# Editing a nanobody against a DUF1844 protein

The target is a DUF1844 domain-containing protein from an unclassified Desulfuromonas, possibly just one domain of it: MRISDRYRMVFDAISGHLARMRQAEQEKTAGVLDCIANAVSELRAQLETVGEIPQIKLEQRLAPILLSVHALLDRARVLLEADGCNDDAAAIWELEQQIYRLLNDL

Our starting binder is a nanobody of 116 residues: QVQLVESGGGLVQPGGRLRLSCAASGFKESFDLMQWYRQSPGTERELVAAIFFSRNITDYGDSVKGRFTISRDNAKTTVYLEMNSLKPEDTATYYCSAQSSPDSYWGRGTQVTVSS

Here is the predicted structure of the unmutated complex.
Amino acid sequence: MRISDRYRMVFDAISGHLARMRQAEQEKTAGVLDCIANAVSELRAQLETVGEIPQIKLEQRLAPILLSVHALLDRARVLLEADGCNDDAAAIWELEQQIYRLLNDL
Amino acid sequence: QVQLVESGGGLVQPGGRLRLSCAASGFKESFDLMQWYRQSPGTERELVAAIFFSRNITDYGDSVKGRFTISRDNAKTTVYLEMNSLKPEDTATYYCSAQSSPDSYWGRGTQVTVSS
Repeated sequence: MRISDRYRMVFDAISGHLARMRQAEQEKTAGVLDCIANAVSELRAQLETVGEIPQIKLEQRLAPILLSVHALLDRARVLLEADGCNDDAAAIWELEQQIYRLLNDL
Repeated sequence: QVQLVESGGGLVQPGGRLRLSCAASGFKESFDLMQWYRQSPGTERELVAAIFFSRNITDYGDSVKGRFTISRDNAKTTVYLEMNSLKPEDTATYYCSAQSSPDSYWGRGTQVTVSS
């Protein structure tokens, strides 16, 4: 699978999770939803053009974005664990692992 | 038995400098990623800085960009946080965190107090 396809799949997974969290609980802390929304926003910035990045430039262009996204998700996970929301925290952890695997494969 | 031990915290005047260290032990392998978090009383933990070892890429929280630098030694067992131009708002317990997928680890923290 091409890196650009995997980038889009990561975006879809995180965006879908954000949508589910917004629908499932209106009183979720604003800090958690803000972190995940910011992660989606950073991924979206490269989404339309990721397929045009030459393979030799993929690490330079994508790694800073993916690291920032990972950091935002990890903050959301830490906040969720602090609130005792362990199922949601585990779901965020799985999204972080998708980011990590993509980073490792650049 | 994986252990992360932070050190280098202390009391410093505004505008001062500190260097934090995070020493890792009990590992068979190097980490993929190490991070600094901080927490002030009554607030939630905040990501300060991250370093991804295999790509040697760093990222910083907005409030510390340009003032703090994360780095590591070549042995990959110690990570540093160089803190410059310290402000009272930087007062917090600073925690080291490490990830070696699928596991993550936390240190016990070191106190940084910036007081006029």

The site is mostly helical. It offers hydrophobic side chains such as L67, V78 and L103, the rings of H70, W93 and Y100, and the acids E59 and D74. The nanobody meets it with all three CDR loops and part of its framework. Numbering runs sequentially along each chain and follows no antibody scheme.

Every structure and effect here comes from computation, and none has been confirmed by experiment. We compare each variant with the best design so far, which we call the reference.

## 1. S104->R

We begin in CDR3, where the binder's S104 rests against the target's W93. With arginine there, the binder is predicted to bind more strongly than the start.

The arginine keeps the W93 contact and forms a salt bridge with the target's D74. It also lies against the target's R77, despite their like charges. Meanwhile, binder Q99 loses its hydrogen bonds to target H70 and D74, and binder W106 leaves target V78. The new charge pair probably outweighs these costs. This variant becomes the reference.

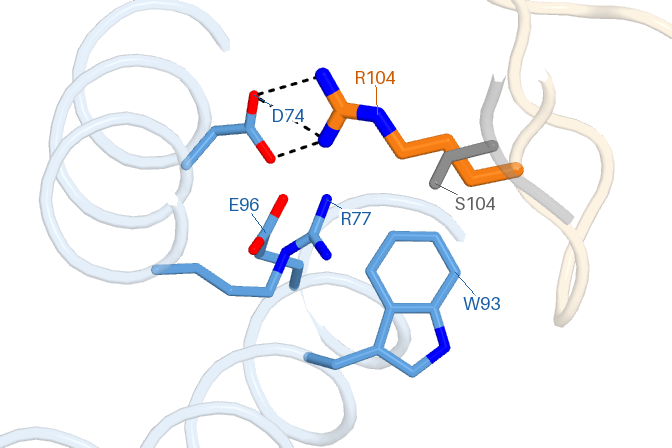
S104->R beside the target's D74, R77, W93 and E96, with the old side chain gray, the new one orange and target residues blue. The close-ups each come from a single predicted structure, whose polar contacts are dashed; the text follows the consensus of the predictions, so the two can differ.

## 2. T58->I/Q99->Y

The binder's T58, in CDR2, only grazes target L67, while its Q99, in CDR3, lies against target W93. Predicted binding after these edits is sharply reduced.

The model cannot place this variant with confidence, so we have no new contacts to read. Both edits replace a polar side chain with a larger, more hydrophobic one, and either could be responsible.

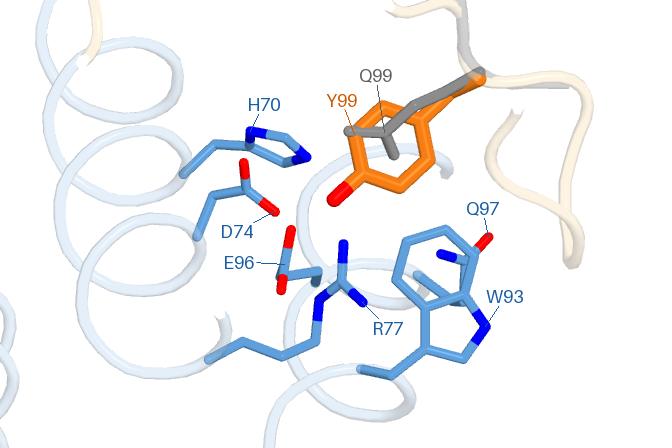
Q99->Y, with the designs overlaid, near target H70, D74, R77 and W93.

## 3. D32->E/Q99->Y

In CDR1, the binder's D32 touches and hydrogen-bonds to target Y100. Its lengthening is paired with tyrosine at Q99, the binder residue beside target W93. The computed call is much weaker binding than the reference.

Again, no reliable complex emerges. The shared tyrosine is a suspect, perhaps too bulky for its surroundings, but we have not seen it alone.

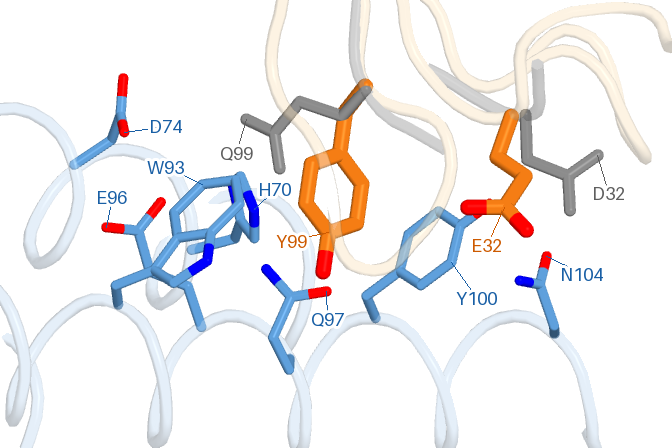
D32->E/Q99->Y, with the designs overlaid, near target H70, W93 and Y100.

## 4. L33->W/R104->P

The binder's L33, in CDR1, brushes target H70 and Y100, and its R104 makes the salt bridge to target D74. These edits render the binder far less sticky in the prediction.

Its placement is uncertain. Proline removes the positive charge and constrains the CDR3 backbone, while tryptophan demands much more room than leucine. We cannot separate those effects.

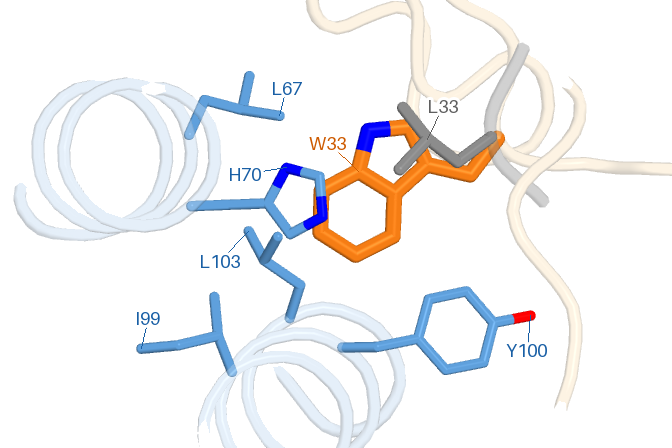
L33->W near the target's L67, H70, Y100 and L103.

## 5. R55->G/S101->N

The binder's R55, in CDR2, pairs with target E59 and hydrogen-bonds to the target backbone at L103, N104 and L106. Binder S101, in CDR3, hydrogen-bonds to target Q97 and touches target Y100. If both edits go ahead, the reference is expected to be the better binder by far.

No dependable pose is found. Glycine can supply none of the arginine's side-chain bonds, which is a plausible cause, though the asparagine may contribute.

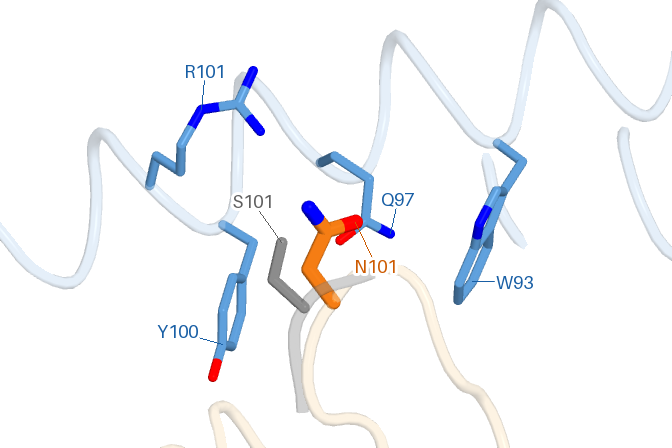
S101->N, with the designs overlaid, near target W93, Q97 and Y100.

## 6. T58->I

Now we take the edit at binder T58 alone, on the fringe of target L67. Applied to the reference, it strongly disfavors predicted binding.

This edit is enough to leave the pose unresolved, which so faint a contact does not explain. It also means that variant 2 tells us little about tyrosine at binder position 99.

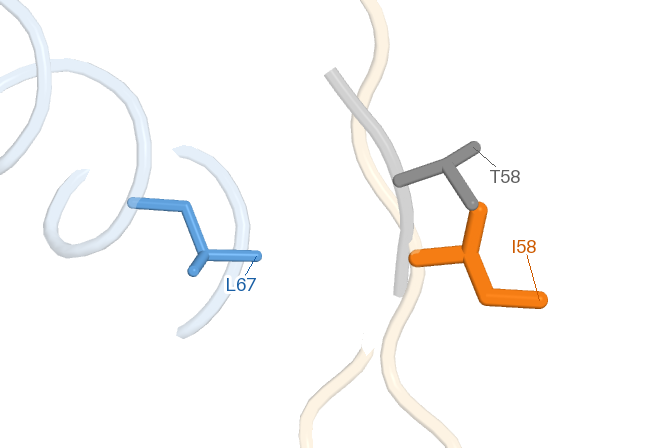
T58->I beside the target's L67.

## 7. F52->G/I57->Q

Both positions are in CDR2. The binder's F52 sits against target L67, Y100 and L103, and its I57 against target A63 and L67. This variant is predicted to bind far more weakly than the reference.

We get no trustworthy complex. Removing a ring and making its neighbor polar probably takes away the cover for a hydrophobic patch on the target, though we cannot apportion the loss.

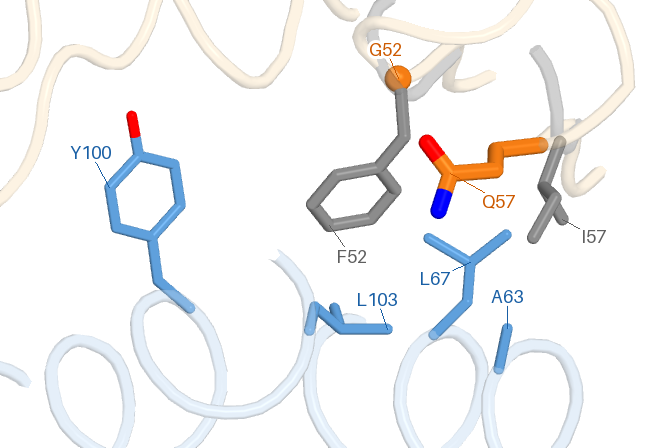
F52->G/I57->Q, with the designs overlaid, near target A63, L67, Y100 and L103.

## 8. L33->V

Here the binder's L33, in light contact with target H70 and Y100, becomes a shorter hydrophobic residue. Modelled binding drops steeply.

Even this modest edit leaves the docking in doubt. The target contacts hardly account for that, so leucine may be helping to shape the binder's own surface.

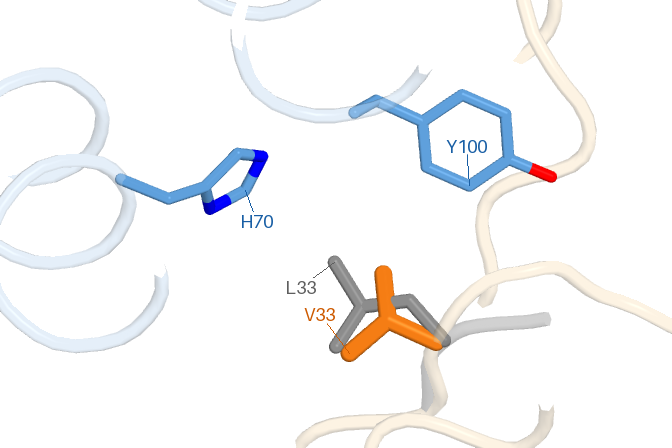
L33->V, with the designs overlaid, near target H70 and Y100.

## 9. L33->E

The same binder leucine, at the edge of target H70 and Y100, now becomes an acid. The prediction calls binding greatly weakened relative to the reference.

There is no convincing pose. Burying a charge can be costly, but uncharged valine fares poorly too, so losing leucine's particular shape is the simpler inference.

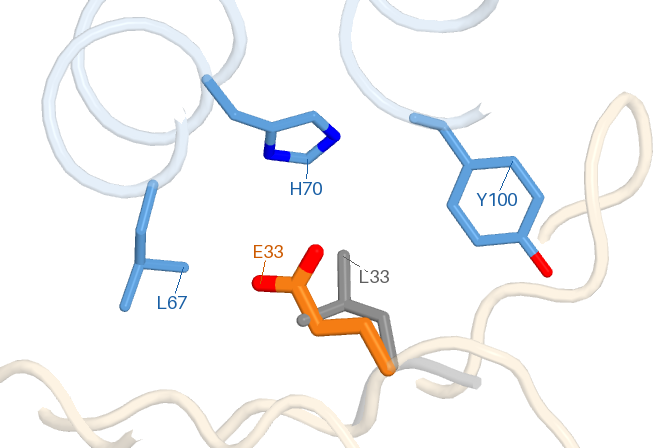
L33->E, with the designs overlaid, near target L67, H70 and Y100.

## 10. D32->S/Q99->Y

The binder's D32, hydrogen-bonded to target Y100, loses its charge, and binder Q99, against target W93, again becomes tyrosine. In the model, the pair makes the binder much less sticky.

The complex remains undefined. Tyrosine at 99 has now fared badly with both glutamate and serine at binder position 32, which adds to the suspicion without isolating it.

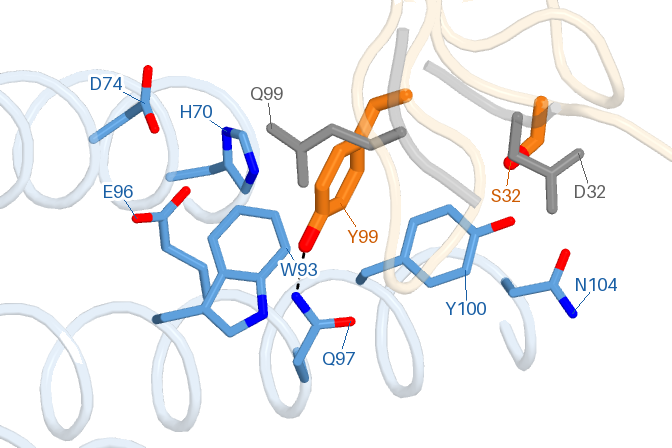
D32->S/Q99->Y near the target's H70, W93, Q97 and Y100.

## 11. F52->M

The binder's F52, nestled among target L67, Y100 and L103, trades its ring for a flexible hydrophobic chain. With this edit, we expect the reference to remain much the stronger binder.

The model settles on no clear arrangement. Since this is a single edit, we can infer that hydrophobicity alone is insufficient here. Phenylalanine's flat, rigid shape probably matters.

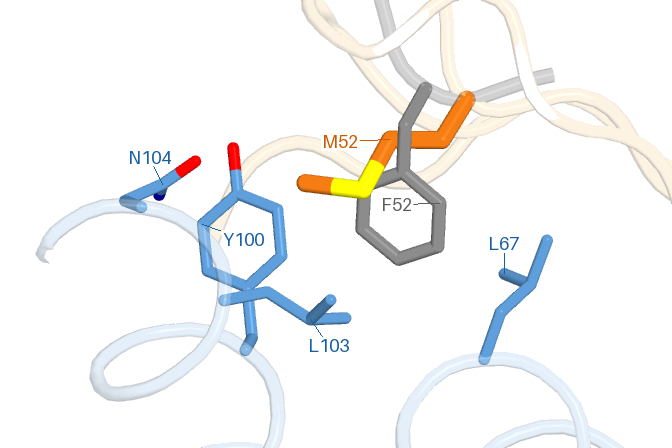
F52->M near the target's L67, Y100, L103 and N104.

## 12. L33->M/F52->W

Binder L33 skims target H70 and Y100, and binder F52 contacts target L67, Y100 and L103. Both stay hydrophobic. Applied together, the edits heavily disfavor computed binding.

No secure pose results. The larger ring may not fit, but each position has already proved sensitive by itself, so either edit could be the cause.

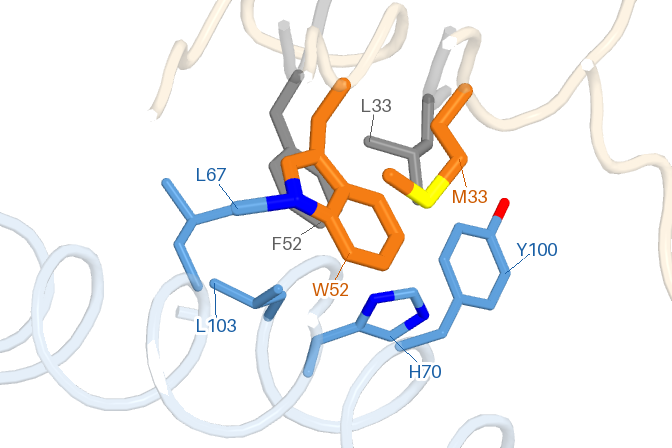
L33->M/F52->W near the target's L67, H70, Y100 and L103.

## 13. A50->L/S100->H

The binder's A50, in CDR2, has no consistent contact with the target, and its S100, in CDR3, only just reaches target Y100. With both enlarged, the binder is predicted to bind much more weakly.

Its position on the target is unclear, and the old contacts offer no explanation. Crowding within the binder is one possibility.

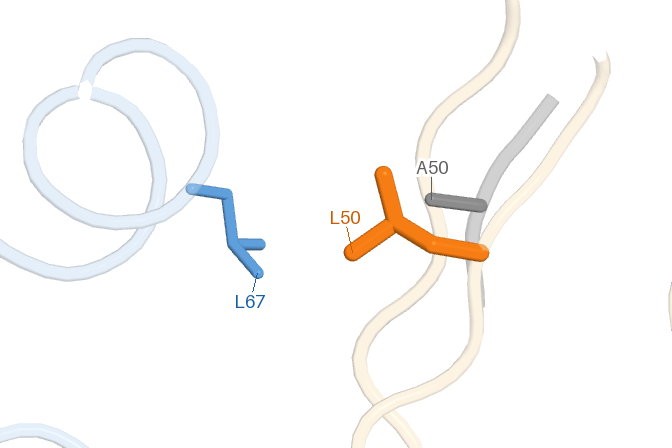
A50->L beside the target's L67.

## 14. Q99->F/R104->Y

The binder's Q99 and R104 both touch target W93, and R104 also lies against target R77 and pairs with target D74. Predicted binding after these aromatic edits is greatly reduced.

We have no credible pose to inspect. The salt bridge is necessarily gone, and rings may be a poor match for the charged residues beside the target's tryptophan.

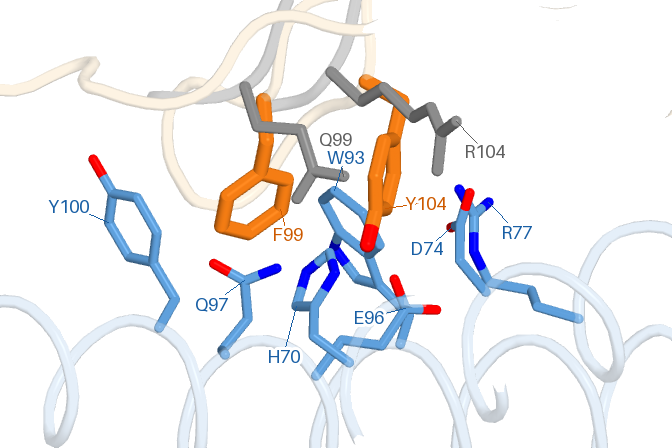
Q99->F/R104->Y, with the designs overlaid, near target H70, D74, R77 and W93.

## 15. D32->E/S101->G

The binder's D32 and S101 both touch target Y100. D32 hydrogen-bonds to it, and S101 to target Q97. The computed call is much stronger binding than the reference.

The pose shifts. Binder E32 still touches target Y100, without the hydrogen bond, and the backbone of binder G101 hydrogen-bonds to target W93. Binder Q35 and Q99 gain hydrogen bonds to target D74, and Q99 also bonds to target R77. Some packing is lost: binder F52 with target L103, binder R55 with target E59, and binder R104 with target R77.

Glycine may let CDR3 settle into a better polar network, although neither edit is isolated. Glutamate at 32 is evidently tolerated in this setting, which points further toward the tyrosine in variant 3. We carry both edits forward as the reference.

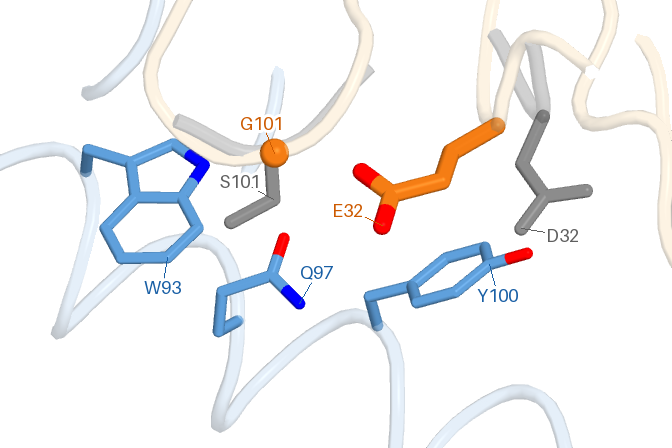
D32->E/S101->G, with the designs overlaid, near target W93, Q97 and Y100.

## 16. S54->R/G101->T

The binder's S54, in CDR2, hydrogen-bonds to target N104, and its G101 bonds through the backbone to target W93. These edits leave the binder far less sticky in the prediction.

The pose is no longer well defined. Threonine may disturb the turn that glycine allows, or arginine may be too large beside target N104.

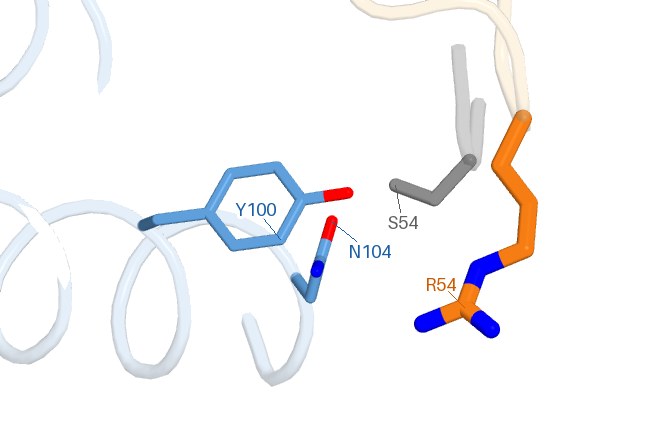
S54->R, with the designs overlaid, near target Y100 and N104.

## 17. E32->Y/S54->G

Binder E32 rests on target Y100, and binder S54 has its hydrogen bond to target N104. If these edits go ahead, the reference is predicted to be outperformed.

The new Y32 lies against target Q97 and Y100 and hydrogen-bonds to target H70 and Q97. Binder G54 gives up the N104 bond and only brushes target Y100, while binder I57 gains contact with target L103. Tyrosine's combination of ring and hydroxyl plausibly suits this partly aromatic, partly polar surface, though the glycine may share the credit. This variant is now the reference.

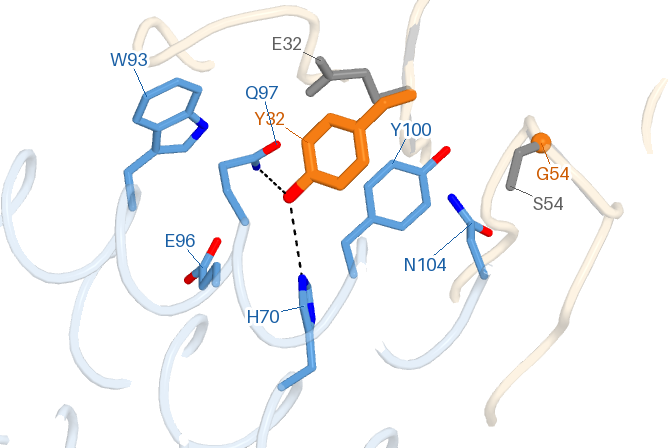
E32->Y/S54->G near the target's H70, Q97, Y100 and N104.

## 18. Y32->M/G101->P

The binder's Y32 spans target H70, Q97 and Y100, and its G101 holds the backbone bond to target W93. Applied to the reference, these edits disfavor predicted binding.

The binder shifts. Its M32 scarcely reaches target Y100, and its P101 lies on target Q97 and Y100, without the bond to W93. Binder F52 moves from target L67 and H70 to L103, which binder I57 leaves. Binder L33 and R55 gain packing with target H70 and E59, respectively. The added packing probably fails to repay the hydrogen bonds lost at both edited positions.

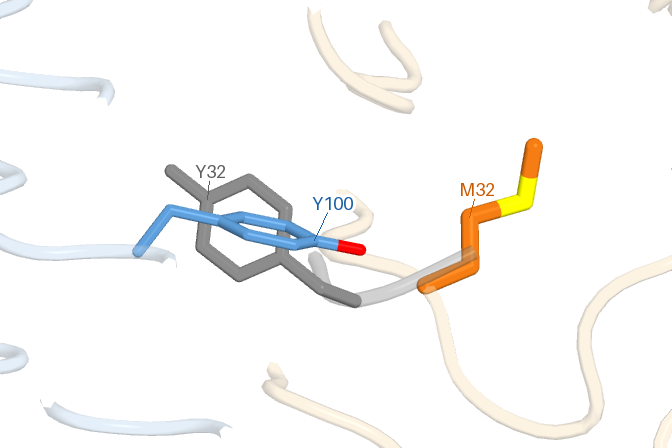
Y32->M, with the designs overlaid, beside target Y100.

## 19. F52->W/Q99->I

In the reference, binder F52 contacts target L67, H70 and Y100, and binder Q99 hydrogen-bonds to target D74 and R77. This variant is predicted to bind far more weakly.

No believable complex appears. Isoleucine cannot reproduce glutamine's side-chain bonds, and tryptophan may crowd the phenylalanine's place. Either could account for the result.

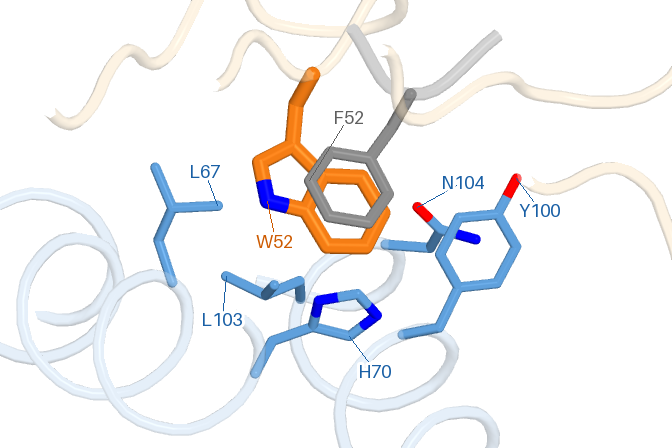
F52->W near the target's L67, H70, Y100, L103 and N104.

## What this target asks of a binder

The best design is variant 17, which differs from the start by D32->Y/S54->G/S101->G/S104->R. It has a confidently modelled interface and is predicted to bind far better than the start.

Its sequence is: QVQLVESGGGLVQPGGRLRLSCAASGFKESFYLMQWYRQSPGTERELVAAIFFGRNITDYGDSVKGRFTISRDNAKTTVYLEMNSLKPEDTATYYCSAQSGPDRYWGRGTQVTVSS

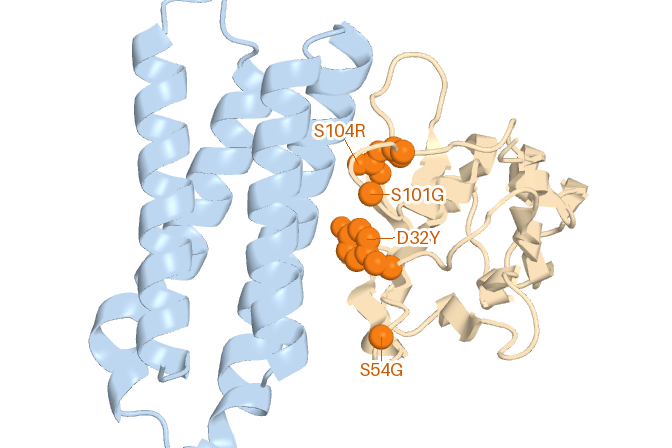
The whole final complex, with the target pale blue, the binder pale orange and side chains that differ from the start as orange spheres.

The predictions favor a polar network around the target's D74. Binder Q35, Y37 and Q99 hydrogen-bond to it, and binder R104 forms salt bridges with both D74 and target E81. Target R77 bonds to binder Q99 and the backbone of binder P102. Toward the other end of the site, binder R55 pairs with target E59 and bonds to the backbone of target L103.

They also favor well-fitted rings and hydrophobic side chains. Binder F52 and I57 cover target L67, while binder Y32 rests on target Y100 and hydrogen-bonds to target H70 and Q97. In the framework, binder Y37 and W106 meet target V78. Glycine suits binder positions 54 and 101 in this design, with the latter's backbone bonding to target W93, though neither glycine is tested alone.

Finally, the predictions argue against replacing binder L33, F52 or T58, where single edits are very costly, even though L33 and T58 make little target contact. On the less direct evidence of paired edits, they also discourage aromatic or hydrophobic residues at binder position 99 and the loss of either arginine, R55 or R104.